Substitutions in a minibinder against a DNAase

The starting design is a 65-residue minibinder that meets its target, a DNAase, mainly through its first helix and third strand.

Target: MIRVVTKSQASIDALKPAFRACPNDFAVMLHEIEAGRVSVYHIQGEEVDCLLAGEVRGDTYFIWAAVGKNALKATRVLSEFVKQNDLTAMACHSYFPLVVRLLKRLGGVTESTHGNAKYLKWRL

Starting design: MTADEVEAVLQEARRLYRRARRRSRRRRGGRYRFVLPRRDRRGRRFKVVVIFQGDSPLVLVRPLR

Backbone model:
Amino acid sequence: MIRVVTKSQASIDALKPAFRACPNDFAVMLHEIEAGRVSVYHIQGEEVDCLLAGEVRGDTYFIWAAVGKNALKATRVLSEFVKQNDLTAMACHSYFPLVVRLLKRLGGVTESTHGNAKYLKWRL
Amino acid sequence: MTADEVEAVLQEARRLYRRARRRSRRRRGGRYRFVLPRRDRRGRRFKVVVIFQGDSPLVLVRPLR
Repeated sequence: MIRVVTKSQASIDALKPAFRACPNDFAVMLHEIEAGRVSVYHIQGEEVDCLLAGEVRGDTYFIWAAVGKNALKATRVLSEFVKQNDLTAMACHSYFPLVVRLLKRLGGVTESTHGNAKYLKWRL
Repeated sequence: MTADEVEAVLQEARRLYRRARRRSRRRRGGRYRFVLPRRDRRGRRFKVVVIFQGDSPLVLVRPLR
């Protein structure tokens, strides 16, 4: 089940740990939420309990943050919605090599440098 | 757009979804998609797409131009 929690300050605050390597990006995301470009979701399922913030960027769905239980599965749940709506890819940034390795298990993941982080993109 | 304006679009889409479900006599594919164009105070145009699978929504906000 997916709920929109974009207007929940508690849900937004719960995303802050995802930005500990890049604290200024949390403030940028807050501005993008206020501008209506970023939405925040609570994704709950049998093995999933995750908050996720994302936005459309061209033909790509960009994930700002995912925090909680089984964020990879939450991302796959969201990808099924996104795939059927004229978006061709998903993307995110990561500062964490373990996260980069986990995402690369999806197959077809391209990686490039973005400042001190990696930009990861994969086709849907 | 603002977060409040996107929330208003979501609420409108929920109303359309409930109406569409009530009118269905047979199960169809379980997905409903609503395209709801909007303008903000500065005249910028947006294509807001709200997708439902069951009661689970996704909101896609696409700037136009």

The binder's helix lies against target V4, K7, E34 and G36. Its third strand makes a backbone hydrogen bond to target Y41 and sets side chains against a largely hydrophobic surface that includes F81, V82 and L87. All structures and binding effects here are predicted by a model, and none is an experimental measurement.

Step 1. Q: What follows from M to K at position 1, L to K at position 60 and R to H at position 62? Binder M1 grazes target E34 to G36, L60 packs on target V56, Y61, N85 and L87, and R62 touches target V56 and hydrogen-bonds to the G58 backbone. A: The variant scores far below the start, with no reliable placement on the target. A charge in L60's greasy site may be costly, but the substitutions cannot be separated.

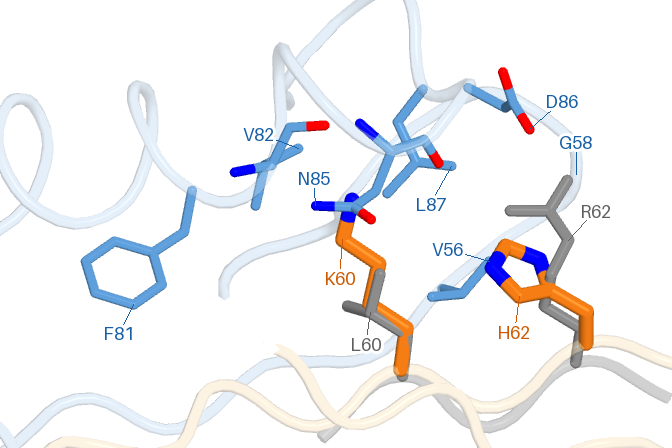
L to K at position 60 and R to H at position 62, overlaid on the earlier pose near target V56, G58 and L87, with old side chains gray, new ones orange and target residues blue. In every panel, a dashed line is a polar contact in that particular model; a bond that most other predictions lack is treated as absent in the text.

Step 2. Q: How about T to S at position 2, where the threonine only brushes target E34, A35 and G36? A: Computed binding goes down sharply, and the model finds no convincing complex. Such light contacts do not explain the drop.

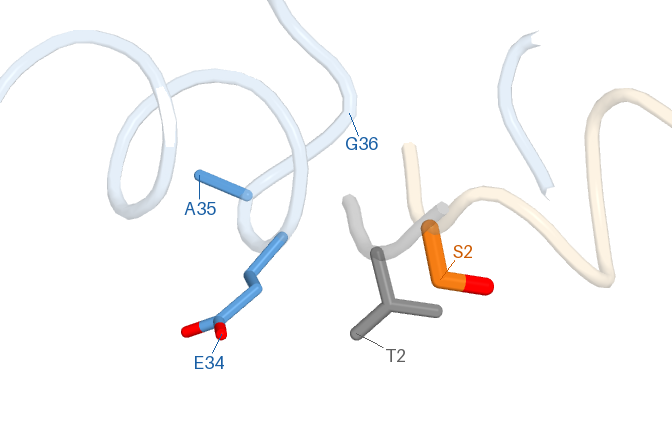
T to S at position 2, beside target E34, A35 and G36.

Step 3. Q: What does D to E at position 55 do to a loop residue that hardly reaches target I2? A: Predicted affinity is much lower, and the pose becomes uncertain. The charge is unchanged, and the contacts offer no explanation.

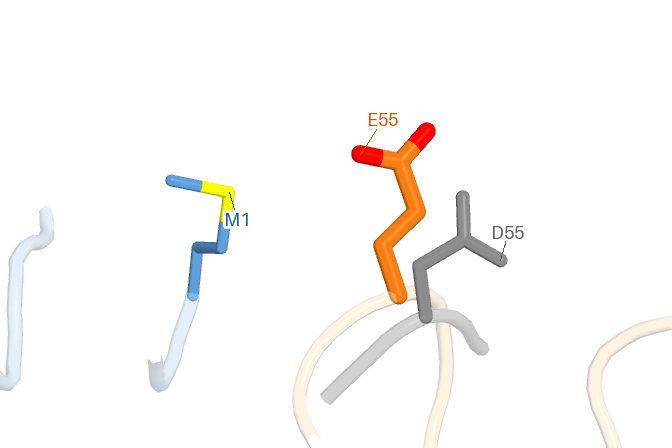
D to E at position 55, overlaid on the earlier pose near target M1.

Step 4. Q: And M to Y at position 1, at the fringe of target E34 to G36? A: It is predicted to be strongly deleterious, leaving no dependable pose. Again, the old residue's faint contact does not tell us why.

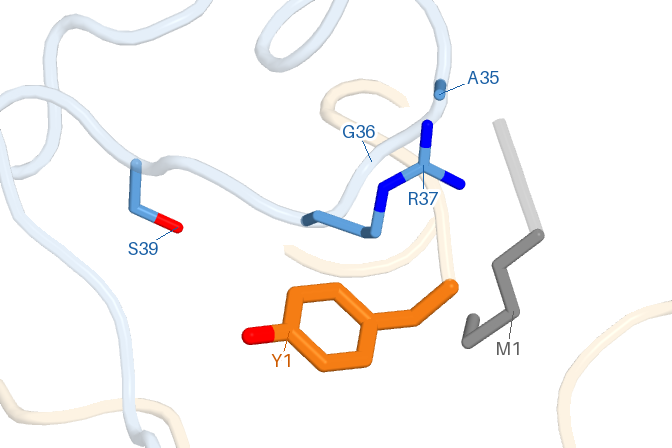
M to Y at position 1, near target A35, G36, R37 and S39.

Step 5. Q: What happens with D to E at position 4, R to H at position 33 and L to N at position 58? Binder D4 forms a salt bridge with target K7, R33 hydrogen-bonds to target N85, and L58 packs on target Y41, L78, F81 and V82. A: The design scores far below the start and cannot be placed with confidence. Polar asparagine in a hydrophobic pocket is a plausible cause, though it is not tested alone.

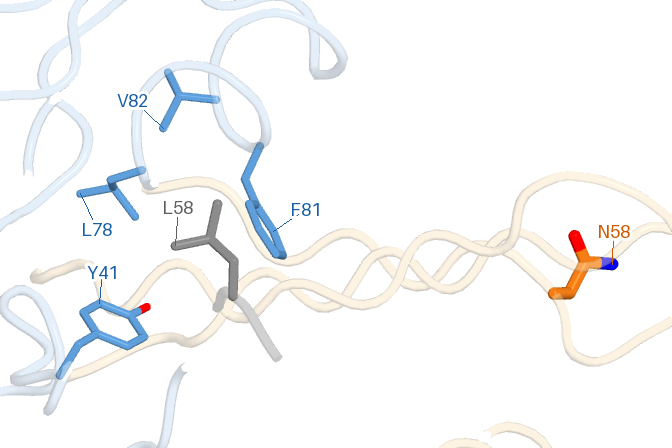
L to N at position 58, overlaid on the earlier pose among target Y41, L78, F81 and V82.

Step 6. Q: What comes of P to V at position 57, where the proline sits in the third strand against target V4? A: Computed binding goes up, making this the best design so far. Valine keeps the V4 contact and adds a backbone hydrogen bond with target I2. Elsewhere, binder I51 now meets target F81, and binder D55 meets target M1. Proline has no backbone NH to donate, so replacing it probably lets the strand pair with the target's.

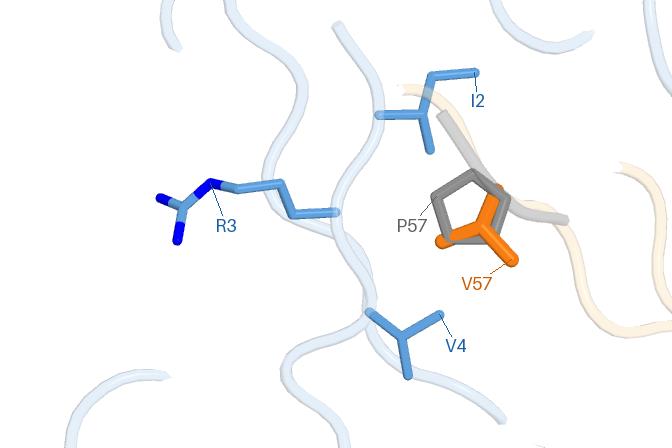
P to V at position 57, beside target I2, R3 and V4.

Step 7. Q: With that valine in place, what about I to L at position 51, Q to R at position 53 and V to A at position 57? Binder I51 touches target F81 and N85, Q53 touches F81, and V57 bonds to target I2 and packs on V4. A: Predicted affinity is higher, and all three substitutions carry forward into the new best design so far. L51 and R53 keep their predecessors' contacts, while A57 gives up V4 but keeps the backbone bond. Binder K47 gains a salt bridge with target D86, R31 loses its hydrogen bond to target Q84, and R44 no longer sits close to the like-charged target R37. The improved charge pairing may help, but no one substitution can take the credit.

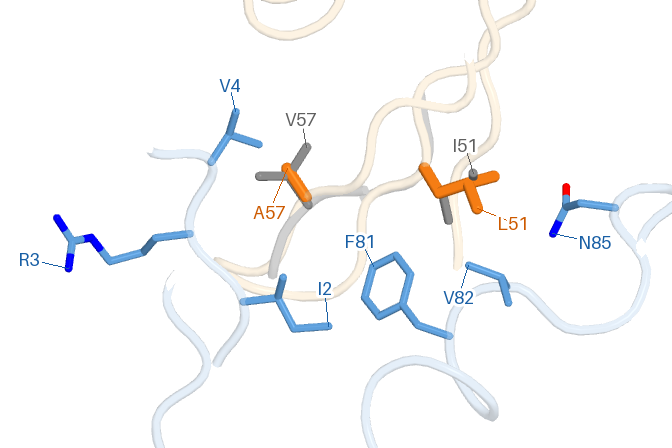
V to A at position 57 and I to L at position 51, with target I2, V4, F81 and N85.

Step 8. Q: How does R to L at position 62 fare, given that the arginine now hydrogen-bonds to the backbone of target G58 and N85? A: It scores below the best design so far. Leucine packs on target V56 but cannot make those bonds, and the K47 salt bridge disappears too. This spot seems to suit a long hydrogen-bond donor better than extra hydrophobic contact.

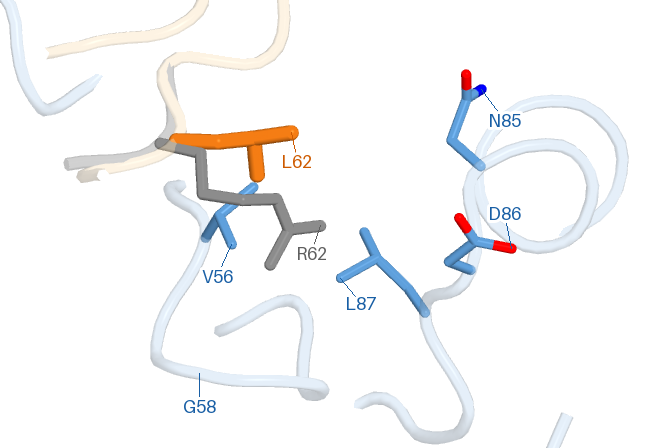
R to L at position 62, near target V56, G58 and N85.

Step 9. Q: What about V to L at position 6, R to H at position 31 and L to I at position 60? Binder V6 rests on target G36, R31 skims target E80, and L60 lies against target V56, Y61, N85 and L87. A: Computed binding goes down. L6 keeps G36 and H31 reaches target Q84, but I60 loses Y61 and L87. The K47 salt bridge also goes, as do the contacts of binder L51 with N85 and L58 with L78. Isoleucine, branching nearer the backbone, may fill the site less well.

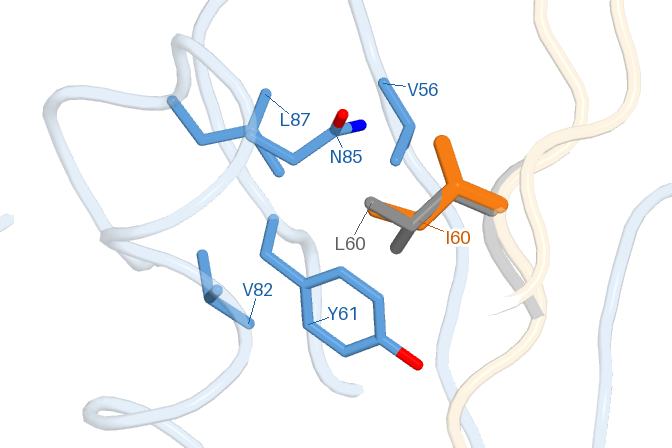
L to I at position 60, among target V56, Y61, N85 and L87.

Step 10. Q: What is the effect of A to M at position 57, V to T at position 59 and L to Y at position 60? Binder A57 and V59 make backbone bonds to target I2 and Y41 respectively, and L60 occupies its site by target Y61. A: The set is predicted to be deleterious. Both backbone bonds survive, M57 reaches target V4, and Y60 trades Y61 and N85 for a hydrogen bond to target D86. Binder L51 gains target V82, while R62 takes over the D86 salt bridge from K47 and loses its N85 bond. The new contacts apparently do not repay the lost ones.

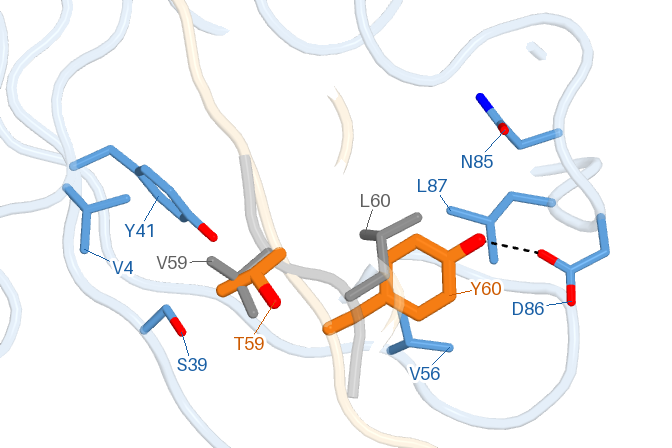
L to Y at position 60 and V to T at position 59, near target Y41, V56, D86 and L87.

Step 11. Q: What results from R to A at position 31, L to N at position 58 and L to I at position 60? The arginine is just within reach of target E80, and the leucines cover the surface around target F81 and L87. A: Predicted affinity is far lower, with no trustworthy pose. As in step 5, asparagine at 58 is a suspect, here alongside a change to the neighbouring leucine.

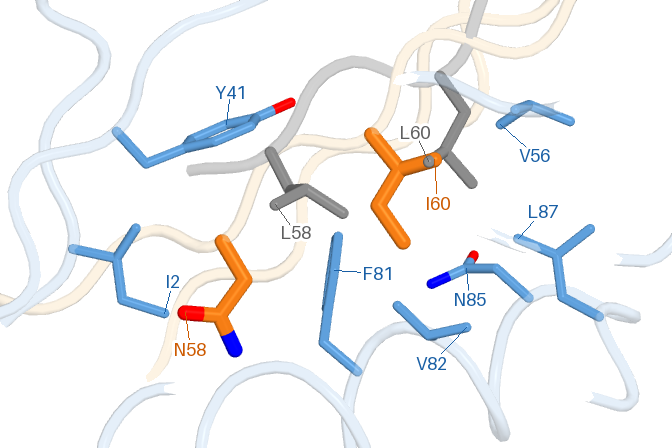
L to I at position 60 and L to N at position 58, with target Y41, V56, F81 and L87.

Step 12. Q: How do R to A at position 33, D to W at position 55 and A to V at position 57 combine? Binder R33 bonds to target N85, D55 touches target M1, and A57 pairs with target I2. A: The variant scores far below the best design so far, and its placement is unresolved. Valine was accommodated in step 6, so the lost arginine or the bulky tryptophan seems likelier to be responsible.

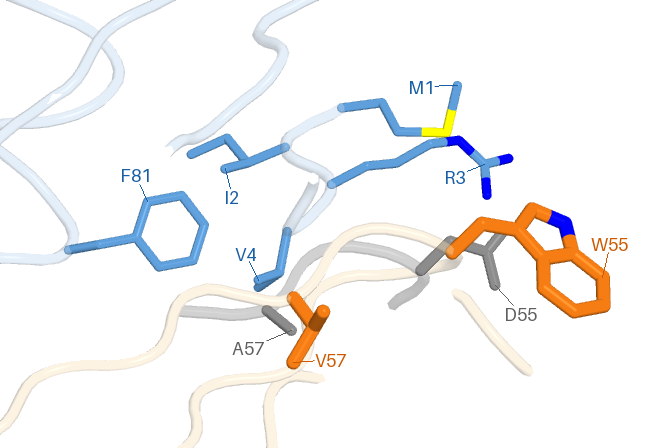
A to V at position 57 and D to W at position 55, near target M1, I2 and V4.

Step 13. Q: What about R to E at position 33, L to Y at position 58 and L to H at position 60? These replace the arginine bonded to target N85 and the leucines packed on target F81 and L87. A: Computed binding goes down steeply, and no clear pose emerges. Polar rings may fit the leucine sites poorly, and the charge reversal could add to the cost.

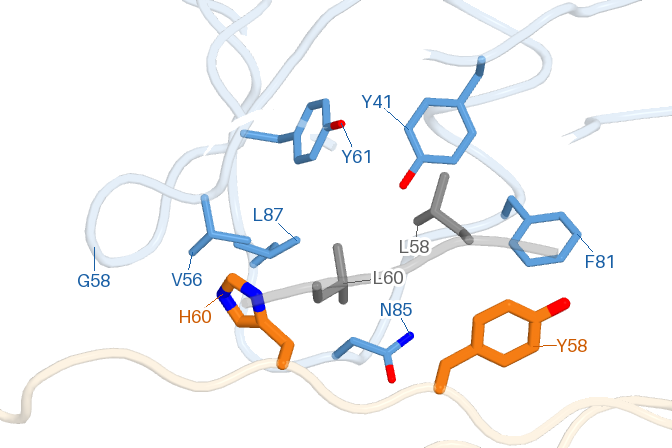
L to Y at position 58 and L to H at position 60, overlaid on the earlier pose by target Y41, Y61, F81 and L87.

Step 14. Q: What does L to F at position 58 do alone, in the pocket of target Y41, L78, F81 and V82? A: Predicted affinity is lower. Phenylalanine keeps those contacts and adds target Y61, but the K47 salt bridge is lost. The larger ring may nudge the binder out of its preferred position.

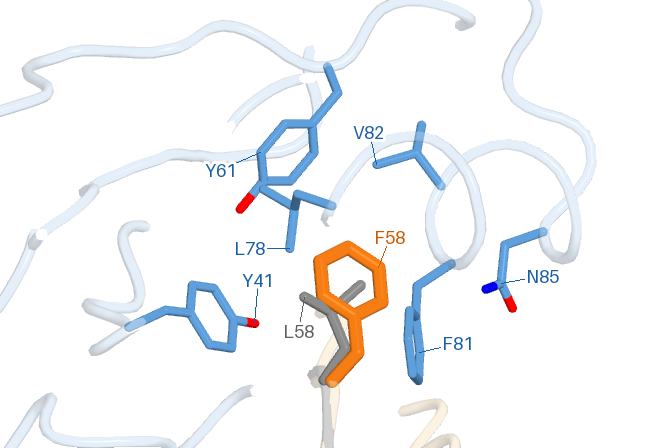
L to F at position 58, among target Y41, Y61, L78, F81 and V82.

Step 15. Q: What follows from E to R at position 7, R to E at position 33 and V to S at position 61? Binder E7 lies against target K7, R33 bonds to target N85, and V61 grazes target G36 and V56. A: Together they are predicted to be strongly deleterious, and the model settles on no pose. Repulsion between the new arginine and target K7 is one possible contributor.

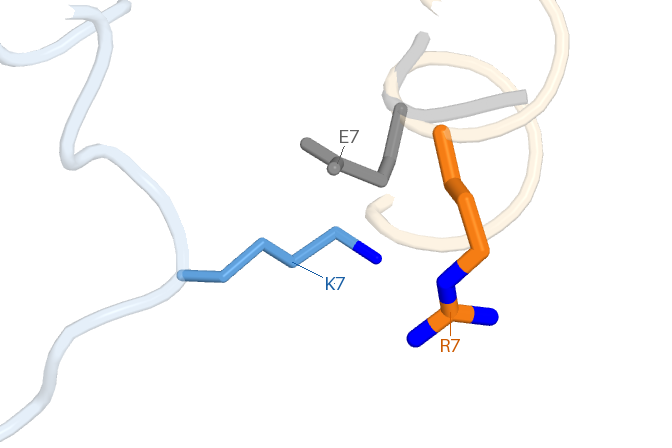
E to R at position 7, beside target K7.

Step 16. Q: How do D to E at position 4, R to A at position 31 and L to Q at position 60 fare? Binder D4 pairs with target K7, R31 brushes target E80, and L60 sits among target V56, Y61, N85 and L87. A: They score far below the best design so far. E4 holds no stable contact, A31 only grazes target Q84, and Q60 retains just V56. Binder R33 replaces K47 at target D86 and L51 gains Q84, but L58 loses target L78 and R62 loses target G58. Thinner packing and the missing K7 salt bridge probably both matter.

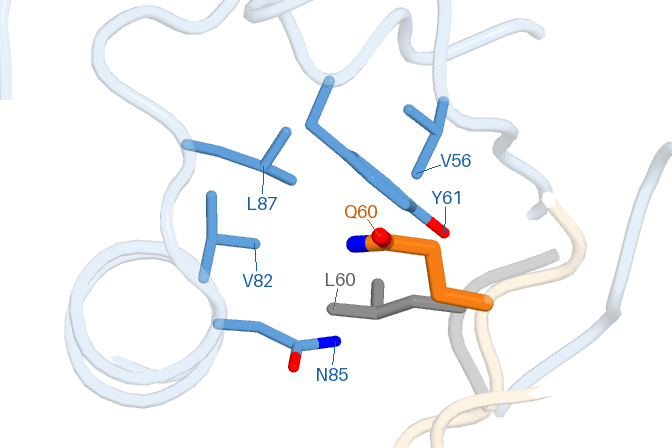
L to Q at position 60, near target V56, Y61, N85 and L87.

The best design overall comes from step 7 and carries L51, R53 and A57. It scores far above the start, with a confidently predicted interface.

Final design: MTADEVEAVLQEARRLYRRARRRSRRRRGGRYRFVLPRRDRRGRRFKVVVLFRGDSALVLVRPLR

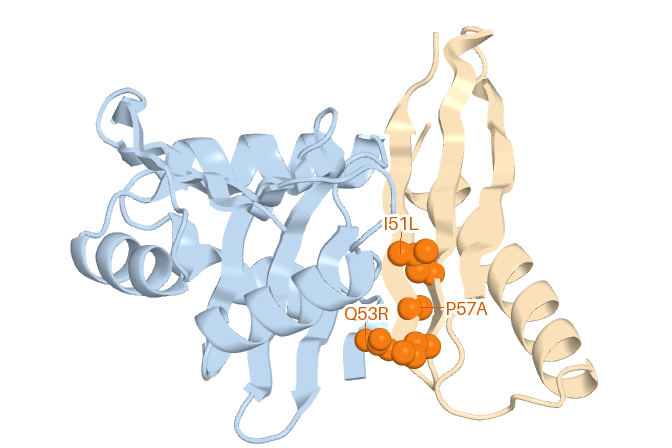
The whole final complex, with the target pale blue, the binder pale orange and side chains that differ from the start as orange spheres.

Against this target, the predictions favor a binder strand whose backbone bonds to target I2 from position 57 and to target Y41 from position 59. Alanine or valine serves at 57, where proline is best avoided. Leucine is favored at 58, against target Y41, L78, F81 and V82, and at 60, against target V56, Y61 and L87. Every polar, aromatic or differently branched replacement at these two sites scores lower, although only F58 is tested alone. Binder L51 and R53 add packing on target F81.

Around that core, the predictions favor arginine at 62 for the target's G58 and N85 backbone, arginine at 33 for N85, lysine at 47 for D86, and acidic residues at 4 and 7 near target K7. Apart from position 62, these preferences rest on contacts and combined substitutions. Binder positions 1, 2 and 55 also call for caution, since single changes there sharply lower predicted binding despite their light contact with the target.